Substitutions in a minibinder against a DUF4468 domain-containing protein

The target was a DUF4468 domain-containing protein from Flavobacteriaceae.

Target sequence: MRKTLTLLAILSFLFINAQSKKGTIYLKDSTELKGLVKAKMLGGIKYKANLNSDIIHYENSQLNGYDIEREDKSVERYRFKLVQGISRKMKIVQLGKINLYSVFVTNSGSAMGMGMGAGMSLPASSGYVYFLEKNNVTIRTGAWLKKRKFNLIEDCPTLIDKIKKKEFKKKQVVDIINYYNKECV

Starting binder sequence: MSDDDDNTFDGPPDPNLKTLEGRQEFLIHIVYFAGFQAEKNYPDLDDLDDDGDEIVQSAVKAIKEALQ

Predicted complex (target, then binder):
């Protein structure tokens, strides 16, 4: 019985260590560095050119973004985007005529747990907040595509009609922006 | 496992509250979460969502300016 748990722990550890750490960092000076990349929970990243290289630490203020390959070979791409002059790390969801970004938000986690949940019995809650970029202006649209943001897609009346007819629900931000980028030429 | 090197998790930021940047990030995260929470409570109310993004972004801007 303990041999089975020990084996599962060893296999889990091997899988974690076998997870891809390949990535690319994008420095403020437009330099792109490929190598091994780990994002730090406290901000910044650790970078190694290869397994034998020394670790170099980059702070958020030195970065335009970074890409990280996940264990399933998918690539997560992060960029620091300005919204009304405030920089925020965002995940690229889709690039096109409108760029779609997301930010993960939650009431759990070590820092958030100390502030939000330490004295309160709140249900766990999490999700994505979406941002839209068109013509080099990035704005928040939140958890769903709000009517006030329809000016960004109003050059596609077919899509507006689909939303009004509820063929797309406003919560389907990813699907709506995908339709716009692919069908509203 | 609280491993600050784990870049595969989609959890909240864990900012360094000993720094100004970390405190700003923490407060901004709270504002973005609060905006998300309000939006979850009003999923199909078109008349209520027009000002929500501006309120959130105004609060974020105020936090940034207050700590300058």
């Amino acid at each position: 019985m303990r041999k089975t748990l020990t084996l599962l722990a060893i296999l889990s550890f091997l899988f974690i260590n076998a997870q891809s750490k390949k990535g690319t960092i994008y420095l403020k000076d437009s330099t792109e560095l490929k190598g091994l990349v780990k994002a730090k929970m406290l901000g910044g990243i650790k970078y190694k050119a290869n397994l034998n290289s020394d670790i170099i630490h980059y702070e958020n203020s030195q970065l335009n973004g970074y890409d990280i390959e996940r264990e399933d070979k998918s690539v997560e791409r992060y960029r620091f985007k300005l919204v009304q002059g405030i920089s925020r790390k965002m995940k690229i969801v889709q690039l096109g005529k409108i760029n779609l970004y997301s930010v993960f938000v939650t009431n759990s986690g070590s820092a958030m747990g100390m502030g939000m949940g330490a004295g309160m019995s709140l249900p766990a809650s999490s999700g994505y907040v979406y941002f839209l970029e068109k013509n080099n202006v990035t704005i928040r649209t939140g958890a769903w595509l709000k009517k006030r943001k329809f000016n960004l897609i109003e050059d596609c009346p077919t899509l507006i009609d689909k939303i009004k007819k509820k063929e797309f629900k406003k919560k389907q931000v990813v699907d709506i922006i995908n339709y716009y980028n692919k069908e509203c030429v | 496992m609280s491993d600050d090197d784990d870049n595969t998790f989609d959890g909240p930021p864990d900012p360094n509250l000993k720094t100004l940047e970390g405190r700003q990030e923490f407060l901004i995260h709270i504002v973005y979460f609060a905006g998300f929470q309000a939006e979850k409570n009003y999923p199909d109310l078109d008349d209520l969502d027009d000002d929500g993004d501006e309120i959130v972004q105004s609060a974020v801007k105020a936090i940034k300016e207050a700590l300058q």

All structures and binding outcomes here were computed predictions, untested by experiment.

1. The first candidate carried Asp50→Glu, in a binder loop where the aspartate's backbone had hydrogen-bonded to target Arg148. In predicted binding it was superior to the starting design, and it became the parent for the next substitution. Glu50 only grazed Arg148, while binder Asn16 gained contact with target Leu42. The local contacts did not explain the improvement.

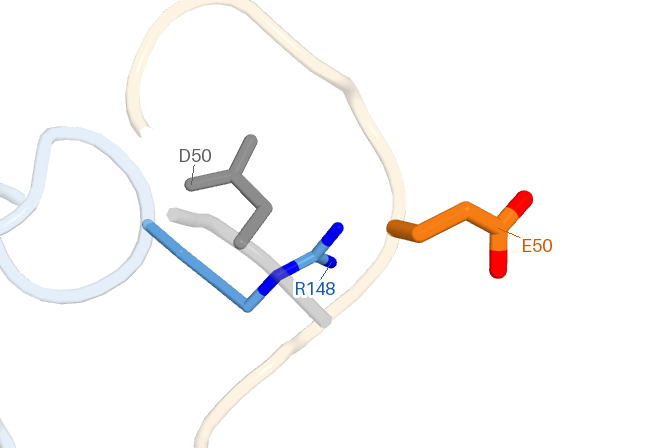
Asp50→Glu beside target Arg148, with the old binder laid onto the new pose, the old side chain gray, the new one orange and target residues blue. Throughout, dashed lines are the polar contacts of just the one model drawn; the text goes by what most predictions agree on, which may be fewer bonds.

2. Glu39→Asp shortened a helix 2 residue that had formed salt bridges with target Arg140 and Lys146 and lain against Gly142, Trp144 and Lys146. The substitution likely disfavored complex formation and was dropped. Asp39 kept the salt bridges, but the binder shifted and its packing changed, suggesting that the shorter acid reached its partners at a cost to the surrounding fit.

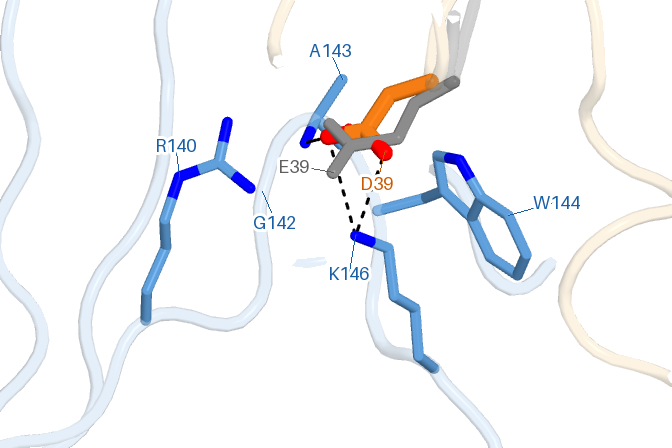
Glu39→Asp among target Arg140, Gly142, Ala143, Trp144 and Lys146.

3. Glu50→Val replaced the loop glutamate that had grazed target Arg148. It made for a better predicted binder and was carried forward. Val50 was just as marginal a contact, and the pose shifted, costing binder Asp51 a salt bridge to target Lys149. The benefit may have come from loop conformation, since no new contact accounted for it.

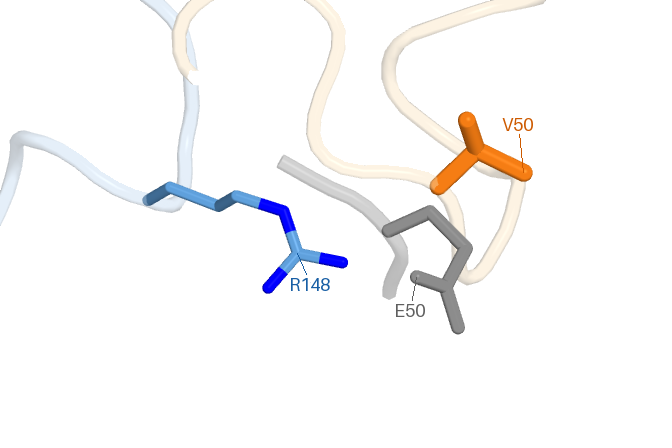
Glu50→Val beside target Arg148.

4. Gly52→Ile added a side chain in helix 4, where glycine had made no lasting contact with the target. The candidate was modelled as more potent at binding and became the parent. Ile52 lightly touched target Arg140, and binder Tyr32 gained packing against target Val103. Replacing a flexible glycine may have steadied the helix.

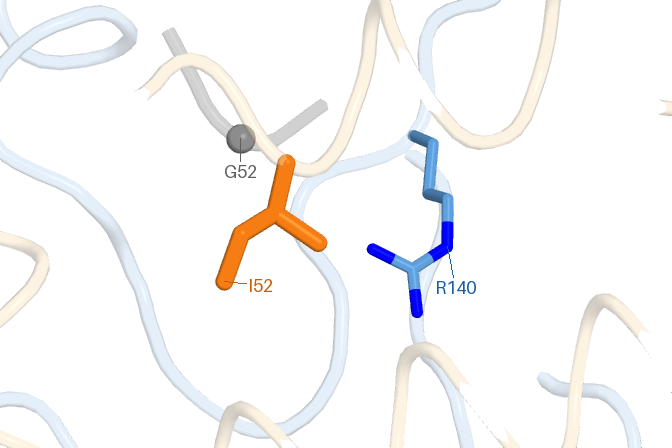
Gly52→Ile beside target Arg140.

5. Asp46→Val altered a helix 3 residue that had rested against target Trp144, Lys146 and Lys147, hydrogen-bonded to the Lys147 backbone and paired with Lys170. Carrying it, the binder was expected to attach far less firmly, and the parent stood. Val46 retained only the Trp144 contact, and binder Asp47 lost its salt bridge to target Lys147. A nonpolar group apparently could not replace a carboxylate among these lysines.

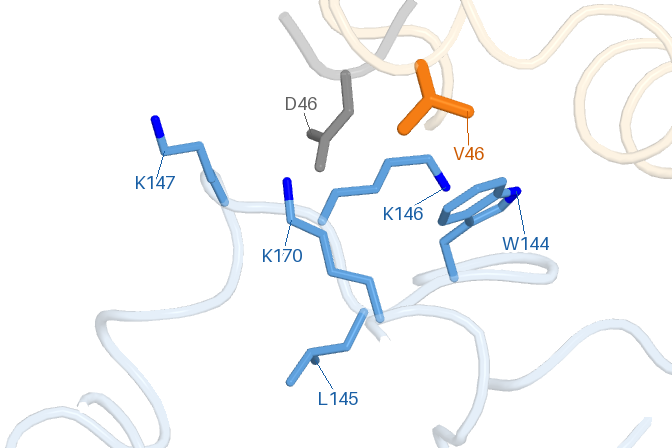
Asp46→Val among target Trp144, Lys146, Lys147 and Lys170.

6. Asp46→Ala/Val50→Ile changed the same aspartate together with the loop valine at the edge of target Arg148. The complex was predicted to form less readily, and neither substitution was kept. Ala46 scarcely reached target Trp144, Ile50 remained peripheral, and binder Asp47 again lost its salt bridge. The missing carboxylate was the probable cause, although the two effects were not separated.

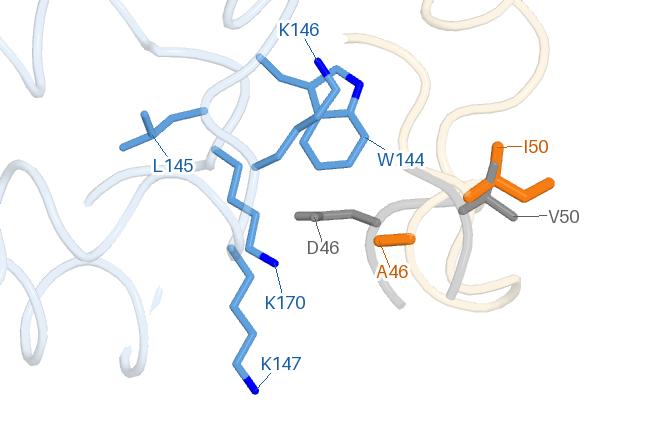
Asp46→Ala/Val50→Ile, with target Trp144, Lys146, Lys147 and Lys170.

7. Glu54→Tyr replaced a helix 4 residue that had hydrogen-bonded to target Gln84. Computed binding was about on par with that of the parent, which was retained. Tyr54 found no steady partner, so the lost hydrogen bond had presumably contributed little.

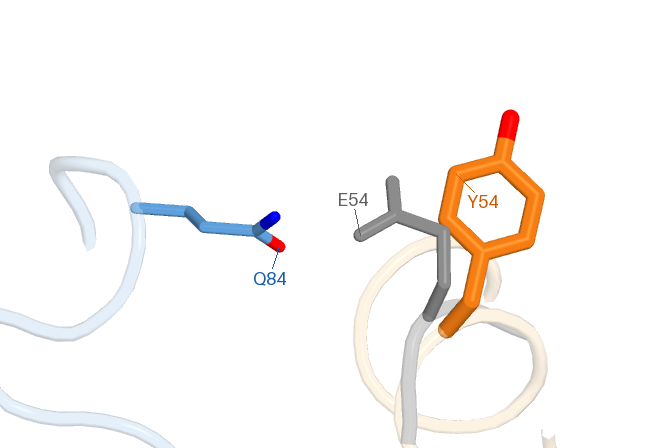
Glu54→Tyr near target Gln84.

8. Val60→Tyr enlarged a helix 4 side chain that had sat against target Ile86. In the prediction it strongly disfavored complex formation, and it was discarded. Tyr60 touched target Ile86 and Arg88 and hydrogen-bonded to the Ser87 backbone, but binder Ile28 and Tyr32 lost their packing against target Arg88 and Val103, respectively. The ring may have won its own contacts by crowding out those of helix 2.

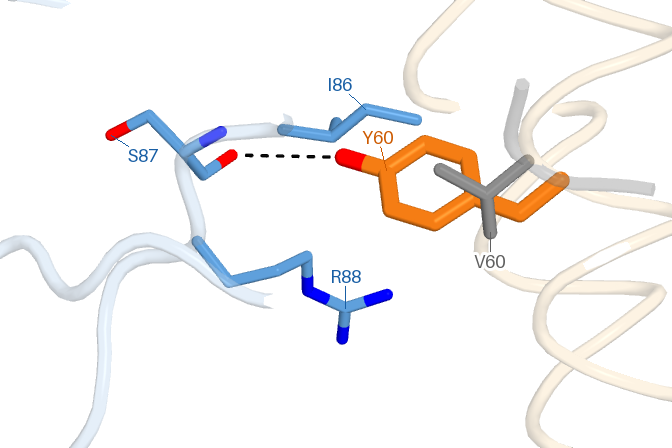
Val60→Tyr beside target Ile86, Ser87 and Arg88.

9. Glu25→Lys/Asp46→Lys reversed two binder charges. Glu25, in helix 2, had touched target Leu42 and paired with Arg88, while Asp46 had paired with target Lys170. The result was a far worse predicted binder, and the parent stayed. The candidate could not be placed reliably on the target, so its contacts were unknown. Repulsion from the basic surface was plausible, but neither substitution could be blamed alone.

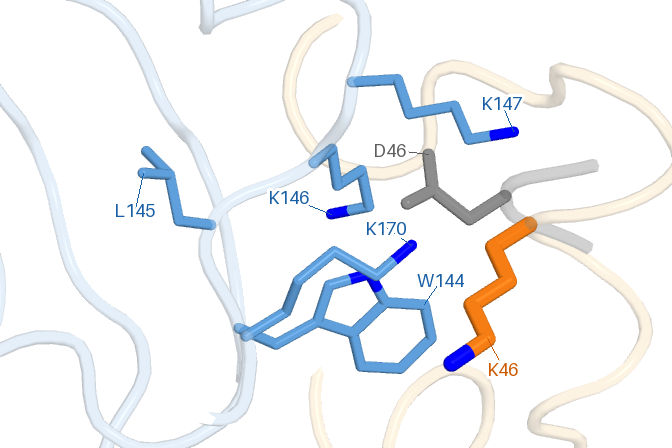
Asp46→Lys near target Trp144, Lys146, Lys147 and Lys170, with the candidate laid onto the parent's pose.

10. Asp49→Pro removed a loop carboxylate that had formed a salt bridge with target Arg148. It rendered the binder less potent in modelled binding and was not adopted. Pro49 merely brushed Arg148, and binder Ile28, Tyr32 and Val60 each lost some packing. Both the missing charge and proline's constraint on the backbone may have contributed.

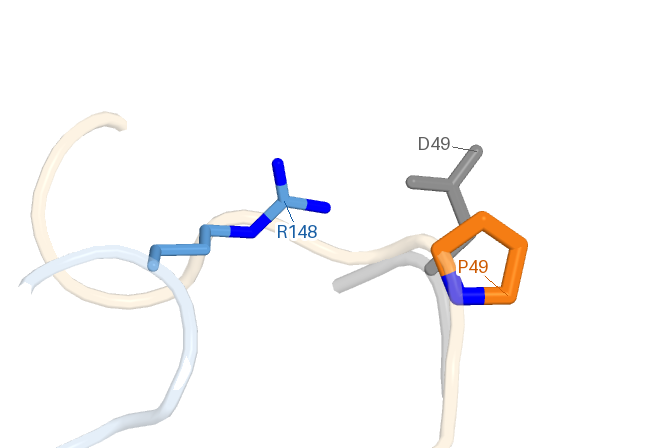
Asp49→Pro beside target Arg148.

11. Phe9→Gln changed a loop residue whose ring had nestled among target Lys21, Leu36, Val37, Lys38, Lys46, Tyr47, Lys48 and Ile55. The binder was expected to attach less firmly, so phenylalanine stayed. Gln9 made no persistent contact. This largely β-strand patch probably suited a broad nonpolar ring, able to cover hydrophobic side chains and the aliphatic stems of lysines.

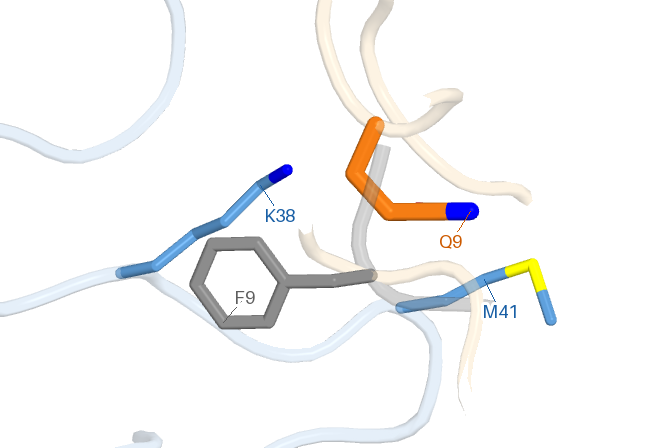
Phe9→Gln near target Lys38 and Met41, with the old binder laid onto the new pose.

12. His29→Gln/Tyr32→Glu altered helix 2. His29 had touched target Val105 and Met112 and hydrogen-bonded to the Thr106 backbone; Tyr32 had hydrogen-bonded to target Arg88 and lain against it, Val103 and Phe131. The complex was predicted to form more readily, and this candidate became the parent. Gln29 met target Leu42, and Glu32 formed salt bridges with target Arg88 and Arg140. Arg88 also gained a hydrogen bond with binder Gln57 while losing its bridge to binder Glu25. An acid between the arginines offered a plausible explanation, though neither substitution was tested alone.

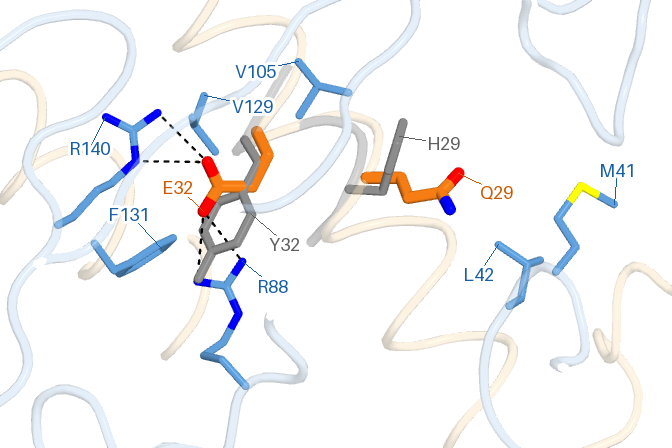
His29→Gln/Tyr32→Glu among target Leu42, Arg88, Val105, Phe131 and Arg140.

13. Val56→Arg replaced a helix 4 valine that had leaned on target Arg140. Predicted binding was far inferior to the parent's, and the substitution was rejected. Arg56 still touched Arg140, but the pose moved and binder Phe9 lost contact with target Leu36 and Lys38. Added bulk and like charge beside Arg140 probably displaced the binder.

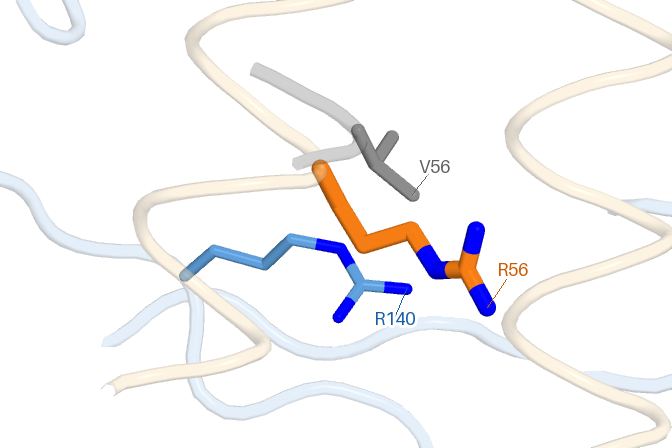
Val56→Arg beside target Arg140.

14. Asp6→Leu/Phe36→Tyr changed a helix 1 acid that had paired with target Lys40 and a helix 2 ring that had covered target Val105, Ser126, Gly127, Val129 and Ala143. Together they likely left complex formation about unchanged, and the parent was kept. Leu6 had no steady contact, whereas Tyr36 preserved the packing and added a hydrogen bond to the Ser126 backbone. The effects may both have been small, or may have cancelled.

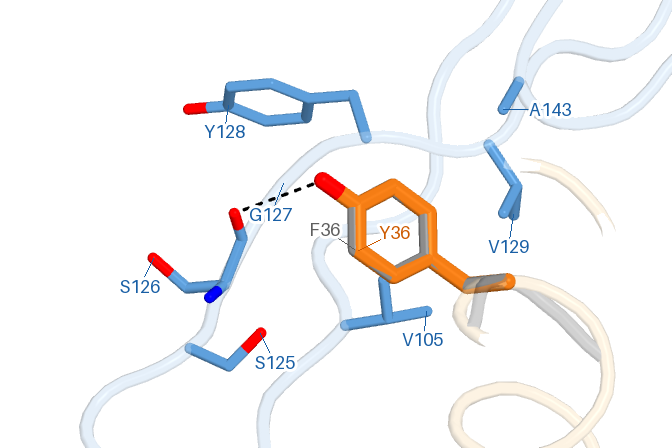
Phe36→Tyr among target Val105, Ser126, Gly127, Val129 and Ala143.

15. Phe33→Asp/Asp51→Tyr replaced a helix 2 ring that had lain across target Val105, Thr106, Asn107 and Ser125, and a loop acid that had paired with target Arg148. The pair made for a worse predicted binder and was dropped. Asp33 hardly reached Val105 and Thr106, and Tyr51 found no stable partner. The lost packing, the lost salt bridge or both could have been responsible.

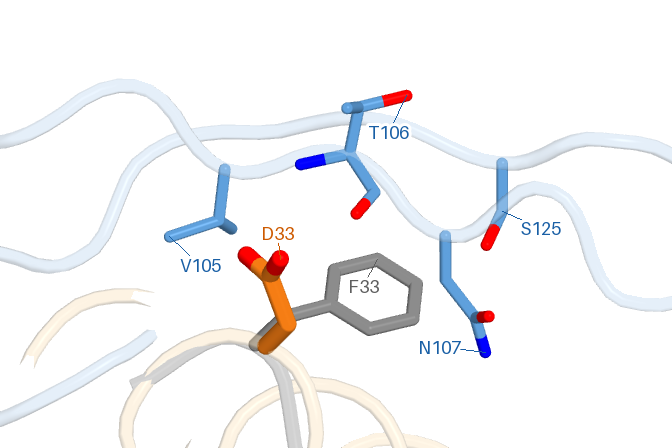
Phe33→Asp near target Val105, Thr106, Asn107 and Ser125.

The best design was candidate 12, which differed from the start by His29→Gln/Tyr32→Glu/Asp50→Val/Gly52→Ile. It ranked far above the starting design in predicted binding, and its interface was modelled with confidence.

Final binder sequence: MSDDDDNTFDGPPDPNLKTLEGRQEFLIQIVEFAGFQAEKNYPDLDDLDVDIDEIVQSAVKAIKEALQ

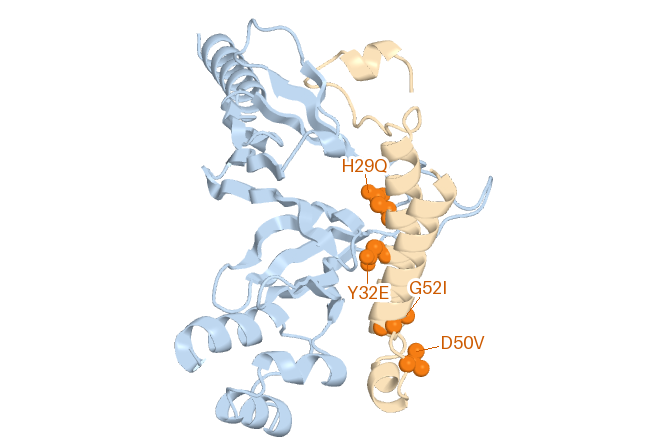
The whole final complex, with the target pale blue, the binder pale orange and the side chains that differed from the start as orange spheres.

Overall, the predictions favored a binder that met this target's basic surface with well-placed acids. The clearest cases were binder Asp46 by target Lys147 and Lys170, Asp49 by target Arg148, and Glu39, with its full length, by target Arg140 and Lys146. Binder Glu32, between target Arg88 and Arg140, and Asp51, by target Arg148, fitted this pattern but were varied only in paired substitutions. Binder Asp53 bridged to target Arg140, Lys146 and Lys149 and was never varied.

The predictions also favored an aromatic ring at binder position 9. Binder Phe33 and Phe36 covered the region around target Val105, although their separate contributions were not established. Compact valines suited binder positions 56 and 60, against target Arg140 and Arg88, while valine at 50 and isoleucine at 52 were preferred despite little direct contact. The changes to avoid were removing or reversing the charge at 46, shortening Glu39, placing proline at 49 or glutamine at 9, and introducing arginine at 56 or tyrosine at 60, even though that tyrosine made additional contacts of its own.